# A minibinder against a bacterial cysteine hydrolase family protein

The binder covers a surface made mostly of loops, with a few helical turns and some strand, on a bacterial protein of the cysteine hydrolase family. It has 66 residues and meets this surface with an N-terminal loop and two helices. All structures and binding effects here are computed and may be mistaken.

Target: MTLRAIGIDTALIIIDLQQGTAKNPFIHPIGGVIENASKLVTVFRRHQFPVVFISFRPNARPSRNDSIKTGAQEAPVDFLSPLPALHPAPGDILIEKTTWSAFAGTELDPILKERGITRLVLAGVATSIGVESSARAAYDLGYGLVVVSDAITDLRRETHDNSLERVFPIIAEIGLTVDVIGAFED

Starting binder: SLLGYDPNDPNAADYFFWLLNKAEERLEELARSGDDSPEAREEARRLRRLAREAKSAFESFLDRYR

A model of the two together, with the target as the first chain:
């Protein structure tokens, strides 16, 4: 796969690689996903391109399919925190979401637009949930997309493969972590 | 319910799994301590209930996920 060169119009979006999700029963060893995401953070920060950490906060409204009212307790800080292995830094953008898409009910789009960002590199979890929902929303908003196939994982093989084989090829470039690193301009 | 969220809400599934792990970790700590006080027994009973509720909610989510 050949990726178009990555330049100043591009931001890295890390979805839900946070302490509260790290022990979920993902189909890939999460250590490898975290390592690849960390390499992406390093290269983006080296080039001073934006790095965005998305954290899921389960302060959900009543389910659309359920009449039970939420009396939600506050999710603790150690559930929400981006993984230390990703080396979050003061200049990074931190966004909390309460549902699947990184764009739903958040300031992500206006923040990216203010910075002149038109292309997103996506990594994180879960492939068929937060990553796919965010990719589809970003596509609808006009962003170019790169999905980093060795920096995503899922709770089910079938849904992971469906996203990678049937959804992402229609709306995104797909590449490995090494392909993204190699696509940076000198 | 000890969960604090609708057990069928897919937006809370990750939190339910996290609660399960936390409850199990604390139960292991109590077992290793050998503390047989009434307070420890009551905490263990509450943690087992929380673990059952959290596990059931997360497994229900996974079952729908297929």
């Amino acid at each position: 796969m050949t990726l178009r060169a990555i330049g100043i119009d591009t931001a890295l979006i890390i979805i839900d690689l946070q302490q509260g999700t790290a022990k979920n029963p993902f189909i890939h060893p999460i250590g490898g996903v975290i390592e690849n995401a960390s390499k992406l953070v390093t290269v983006f920060r080296r080039h001073q391109f934006p790095v965005v950490f998305i954290s899921f906060r389960p302060n959900a409204r009543p389910s659309r399919n359920d009449s039970i009212k939420t009396g939600a307790q506050e999710a603790p800080v150690d559930f929400l925190s981006p993984l230390p292995a990703l080396h979050p830094a003061p200049g990074d953008i931190l966004i909390e979401k309460t549902t699947w898409s990184a764009f739903a009910g958040t300031e992500l789009d206006p923040i990216l637009k203010e910075r002149g960002i038109t292309r997103l590199v996506l990594a994180g979890v879960a492939t068929s949930i937060g990553v796919e929902s965010s990719a589809r929303a970003a596509y609808d908003l006009g962003y170019g997309l790169v999905v980093v196939s060795d920096a995503i994982t899922d709770l089910r093989r079938e849904t992971h493969d469906n996203s990678l084989e049937r959804v992402f090829p229609i709306i995104a470039e797909i590449g490995l972590t090494v392909d993204v690193i190699g696509a940076f301009e000198d | 319910s000890l969960l604090g969220y609708d057990p069928n809400d897919p937006n809370a599934a990750d939190y339910f799994f996290w609660l399960l792990n936390k409850a199990e970790e604390r139960l292991e700590e109590l077992a290793r301590s050998g503390d047989d006080s009434p307070e420890a027994r009551e905490e263990a009973r509450r943690l087992r209930r929380l673990a059952r509720e959290a596990k059931s909610a997360f497994e229900s989510f996974l079952d729908r996920y297929r």

Each design makes substitutions in the working design, the best binder so far, which is initially the starting one.

## The N-terminal loop and the helix faces

The first design combines Asp6Val, Phe17Tyr and Phe61Glu. Asp6 has no stable partner, Phe17 rests on the target's Lys23, Asn24 and Pro25, and Phe61 grazes its Ile129 and Leu155. The predicted effect is to reduce binding. No reliable bound structure emerges, and the substitutions cannot be judged separately.

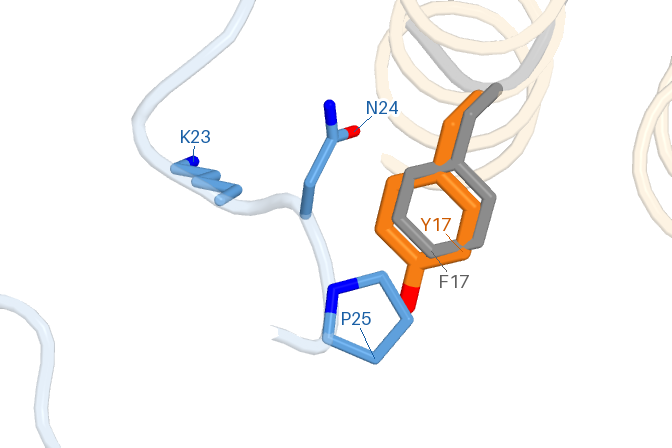
Phe17Tyr beside target Lys23, Asn24 and Pro25, with the old side chain gray, the new one orange and target residues blue. These views use one predicted model apiece and draw its polar contacts as dashes; some don't hold up in repeat predictions, and the text doesn't count them.

Leu2Phe changes a loop residue with no lasting contact, and Glu25Phe replaces the salt-bridge partner of target Lys23. Were the binder to take on both, the expected result would be a loss of binding. Its placement becomes uncertain, perhaps because phenylalanine cannot pair with the lysine's charge.

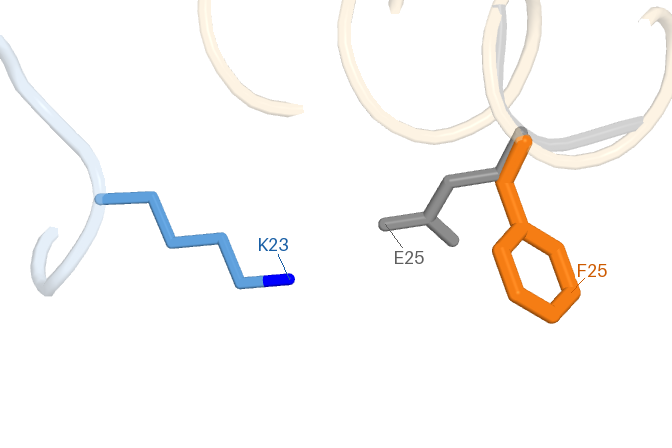
Glu25Phe near target Lys23, laid onto the earlier design's pose.

Next come Tyr5Phe, Pro10Asn and Phe58Leu. Tyr5 hydrogen-bonds to the target backbone at Pro58 and Gln73, Pro10 brushes target Trp100, and Phe58 lies against target Pro25. These yield a binder predicted to grip less firmly, with no dependable pose. Losing the tyrosine hydroxyl is one possible cause.

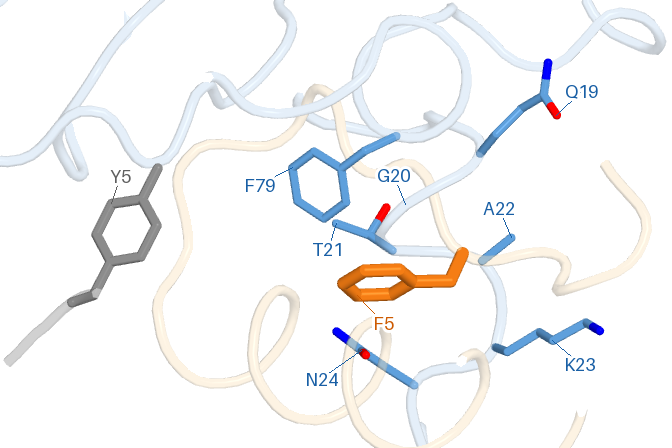
Tyr5Phe laid onto the earlier design's pose, with target Gln19 through Asn24 and Phe79.

Phe17Leu alone changes the helix 1 ring lying on target Lys23, Asn24 and Pro25. With it, the modelled binder holds less firmly. Its position is unresolved, but a branched side chain may fit this stretch less well than a flat ring.

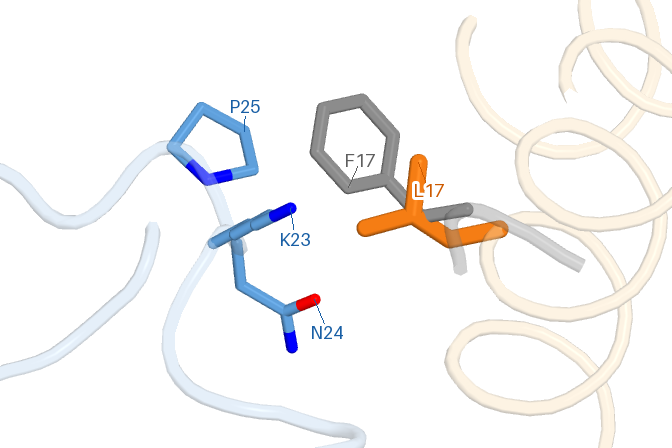
Phe17Leu beside target Lys23, Asn24 and Pro25.

Asn11Leu, Tyr15Ile and Phe17Ile change that ring along with Asn11, which hydrogen-bonds to target Thr99 and Trp100, and Tyr15, which sits on target Pro58 and Phe79. What this variant does to predicted binding is reduce it. No trustworthy complex forms. Leucine cannot make the asparagine's side-chain hydrogen bonds, though either lost ring could also matter.

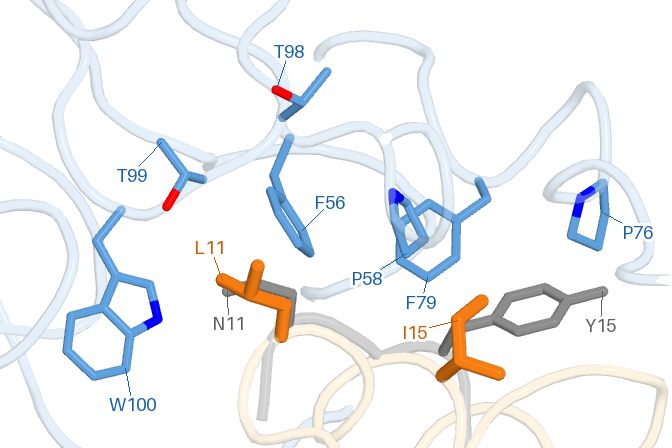
Asn11Leu and Tyr15Ile with target Phe56, Pro58, Phe79, Thr99 and Trp100.

## The start of helix 1 and its surroundings

Asp14Leu, Tyr15Phe and Arg66Lys come together. Asp14 touches target Thr21 and hydrogen-bonds to its Asn24, Tyr15 covers target Pro58 and Phe79, and Arg66 skims target Arg156. Were the binder to adopt them, the predicted result would be improved binding, so this becomes the working design.

Leu14 packs against target Thr21, Asn24, Phe26 and Leu155, and hydrogen-bonds to Asn24 through its backbone. Phe15 and Lys66 keep their predecessors' contacts. Replacing a charge with a hydrocarbon beside nonpolar target residues plausibly helps, although no design isolates it.

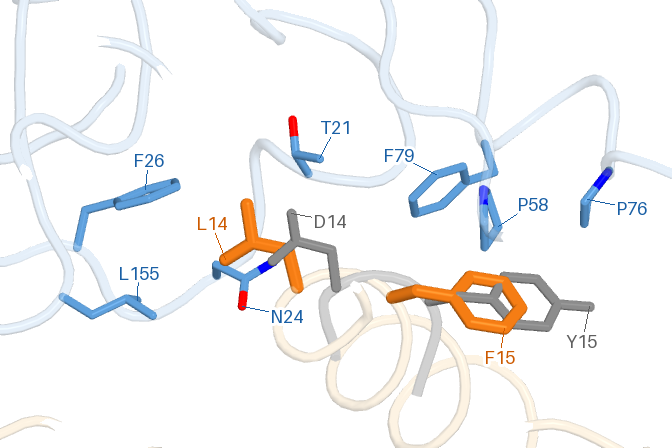
Asp14Leu and Tyr15Phe among target Thr21, Asn24, Phe26, Pro58, Phe79 and Leu155.

Asp6Tyr and Phe15Asn replace an aspartate now hydrogen-bonded to target Asn65 and the ring on target Pro58 and Phe79. They yield a binder expected to grip far less firmly, without a credible pose. Small, polar asparagine probably covers that nonpolar patch poorly, but Tyr6 may contribute.

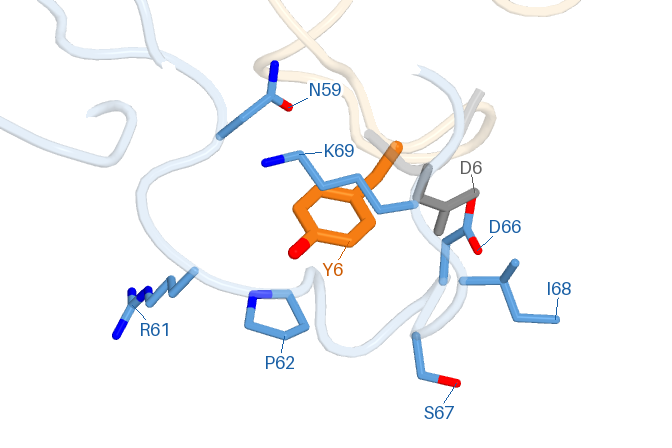
Asp6Tyr near target Asn59, Arg61, Pro62 and Asp66 through Lys69.

## Around target Leu155

Leu62Arg changes a helix 2 residue that leans on target Leu155 and makes a backbone hydrogen bond to its Arg156. With it, the binder is predicted to hold less firmly. Arg62 only grazes both, and despite some new contacts elsewhere, the binder's Asn11 loses its hydrogen bonds to target Thr99 and Trp100. A positive charge likely suits neither the leucine nor the arginine.

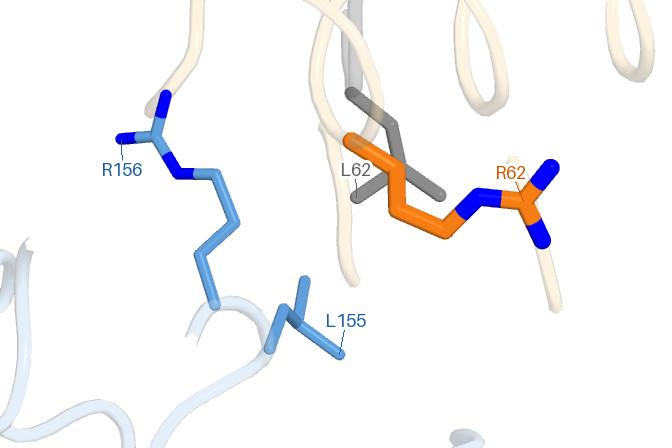
Leu62Arg beside target Leu155 and Arg156.

Pro10Trp enlarges a loop residue in slight contact with target Trp100. Its computed effect is to reduce binding. Trp10 reaches target Trp100, Ile129 and Leu155, while the binder's Tyr65 loses Ile129. The contacts do not clearly explain the decline, though proline may have helped shape the loop.

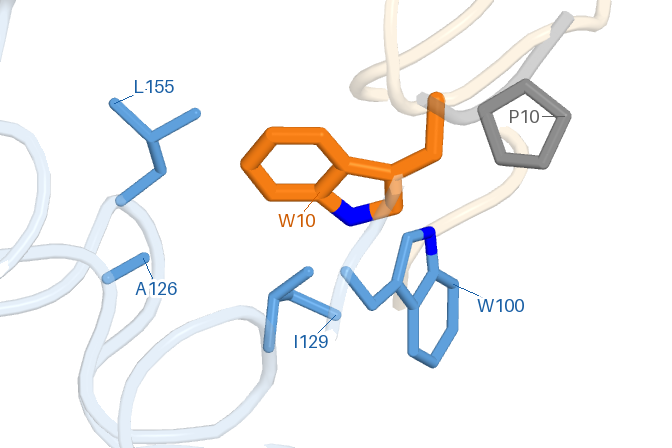
Pro10Trp among target Trp100, Ala126, Ile129 and Leu155.

## The patch at target Pro76 and Phe79

Trp18Tyr alters the helix 1 ring that packs against target Gly20, Pro76 and Phe79. Were the binder to take it on, binding would be expected to improve, and it is carried forward. Tyr18 keeps those partners and adds packing and a hydrogen bond with target Asp78, while the binder's Phe15 gains target Pro76. Tyrosine seems to suit a nonpolar patch with an acid at its edge.

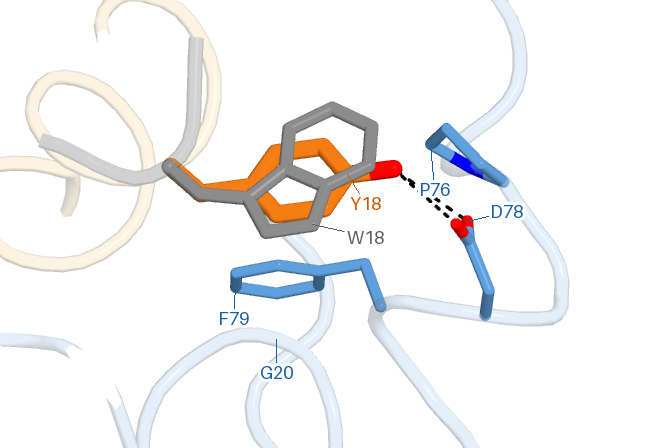
Trp18Tyr with target Gly20, Pro76, Asp78 and Phe79.

Tyr18Lys replaces that same ring and its bond to target Asp78. It yields a binder predicted to grip far less firmly, with no convincing placement. Lysine could in principle pair with the aspartate, but that apparently cannot replace aromatic packing.

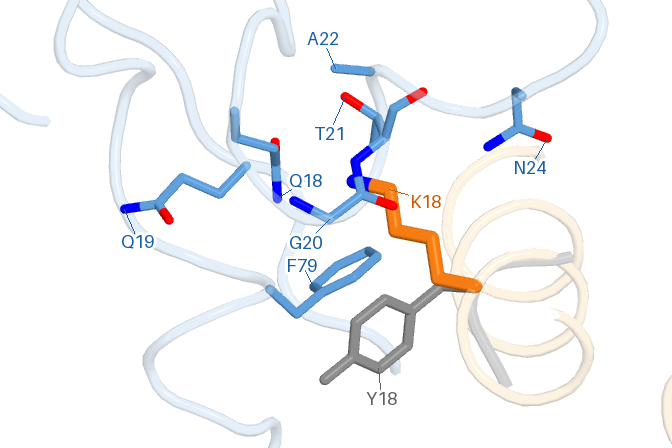
Tyr18Lys laid onto the earlier design's pose, near target Gln18 through Ala22, Asn24 and Phe79.

Leu3Ser changes a residue brushing target Ala72 and Gln73, and Tyr18Phe removes the hydroxyl beside target Asp78. With both, the modelled binder holds less firmly. Ser3 has no regular partner, and Phe18 keeps target Gly20, Pro76 and Phe79 but loses Asp78. This supports a role for the hydroxyl, though Ser3 may share responsibility.

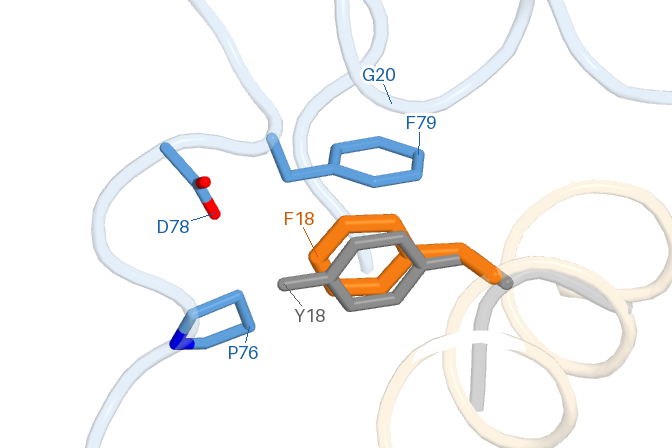
Tyr18Phe with target Gly20, Pro76, Asp78 and Phe79.

## The loop and the flanking helix positions

Asp6Glu lengthens a residue now just reaching target Arg61, and Phe58Ile replaces a ring spanning target Pro25 and Leu155. What the pair does to predicted binding is reduce it sharply. No reliable pose remains. Isoleucine may be too short for that span, but Glu6 cannot be ruled out.

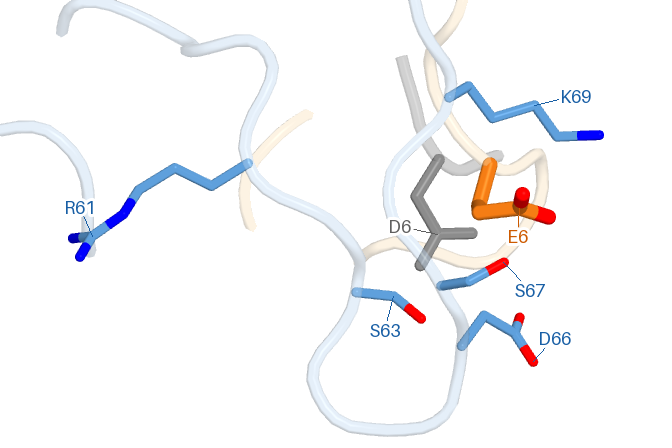
Asp6Glu near target Arg61, Ser63, Asp66, Ser67 and Lys69.

Ala12Leu enlarges a loop residue that scarcely meets target Phe56. Were the binder to take it on, the predicted result would be improved binding, so it joins the working design. Leu12 packs against target Phe56 and Pro58, probably filling nonpolar space that alanine leaves open. The binder's Tyr65 also rearranges its contacts.

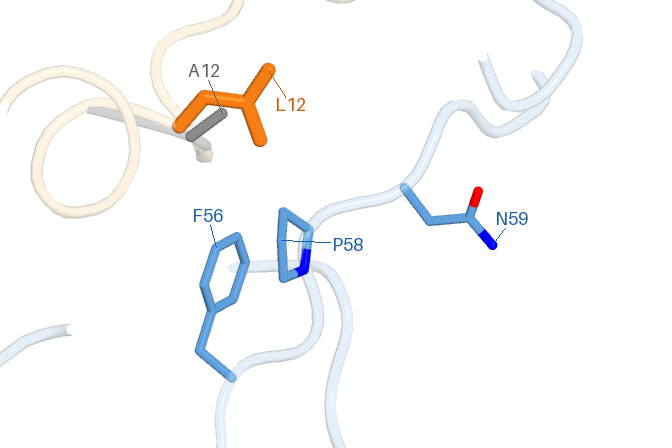
Ala12Leu beside target Phe56, Pro58 and Asn59.

Asn21Leu changes a helix 1 residue lightly touching target Lys23. It yields a binder expected to grip about as firmly, and is not kept. Leu21 packs against the lysine, but covering such a flexible side chain may be worth little.

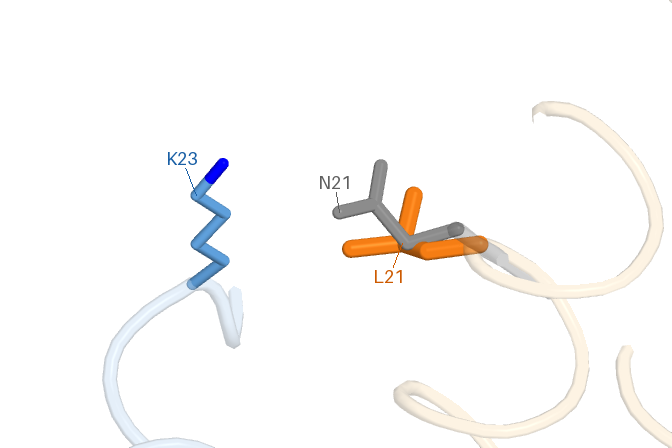
Asn21Leu beside target Lys23.

Phe17Gly and Tyr65Gln remove two rings. Phe17 lies on target Lys23, Asn24 and Pro25. Tyr65 hydrogen-bonds to target Ser128 and Arg156 and packs against its Ile129 and Thr159. With both substitutions, the binder is predicted to hold more firmly, and they are kept.

Gly17 only grazes target Asn24, Gln65 rests on target Arg156 and Thr159, and the binder's Tyr18 and Asn21 now pack against target Lys23. Removing bulk may let helix 1 settle differently, but the contacts do not clearly explain the gain, and neither substitution is isolated.

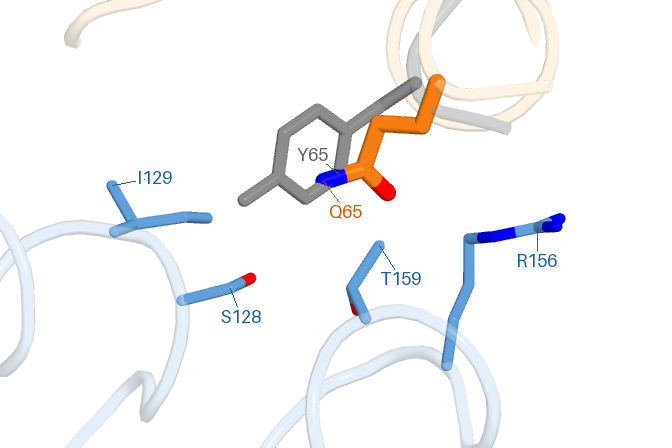
Tyr65Gln with target Ser128, Ile129, Arg156 and Thr159.

## The complete interface

The best design carries Ala12Leu, Asp14Leu, Tyr15Phe, Phe17Gly, Trp18Tyr, Tyr65Gln and Arg66Lys. It is predicted to bind far better than the starting binder, with a confidently modelled interface.

Final binder: SLLGYDPNDPNLALFFGYLLNKAEERLEELARSGDDSPEAREEARRLRRLAREAKSAFESFLDRQK

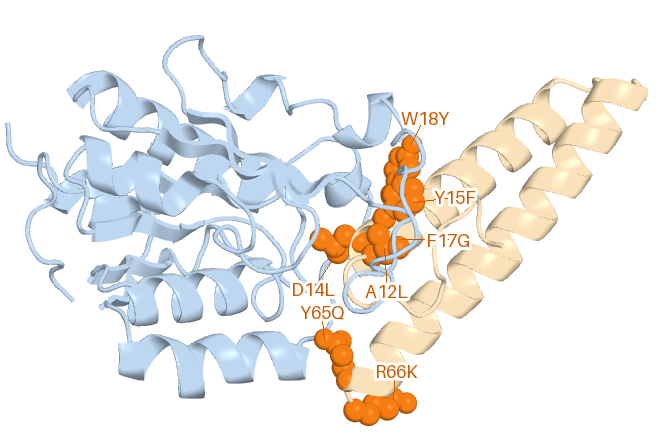
The final complex, with the target pale blue, the binder pale orange and side chains that differ from the start as orange spheres.

The predictions favor nonpolar coverage of the target: binder Leu12 on Phe56 and Pro58, Leu14 against Phe26 and Leu155, and an aromatic ring at 15 over Pro58, Pro76 and Phe79. Tyrosine is the preferred residue tried at 18, combining a ring with a hydrogen bond to target Asp78. Leucine beats arginine at 62, beside target Leu155 and Arg156.

Binder Tyr5, Asn11, Glu25 and Phe58 also appear worth keeping, though each changes only alongside other positions. Asn11 supplies hydrogen bonds to target Thr99 and Trp100, and Glu25 pairs with target Lys23. Rings at 17 and 65 are dispensable when replaced together by glycine and glutamine.

The predictions argue against positive charge at 18 or 62, leucine at 17 and tryptophan at 10. Added packing does not by itself ensure better predicted binding.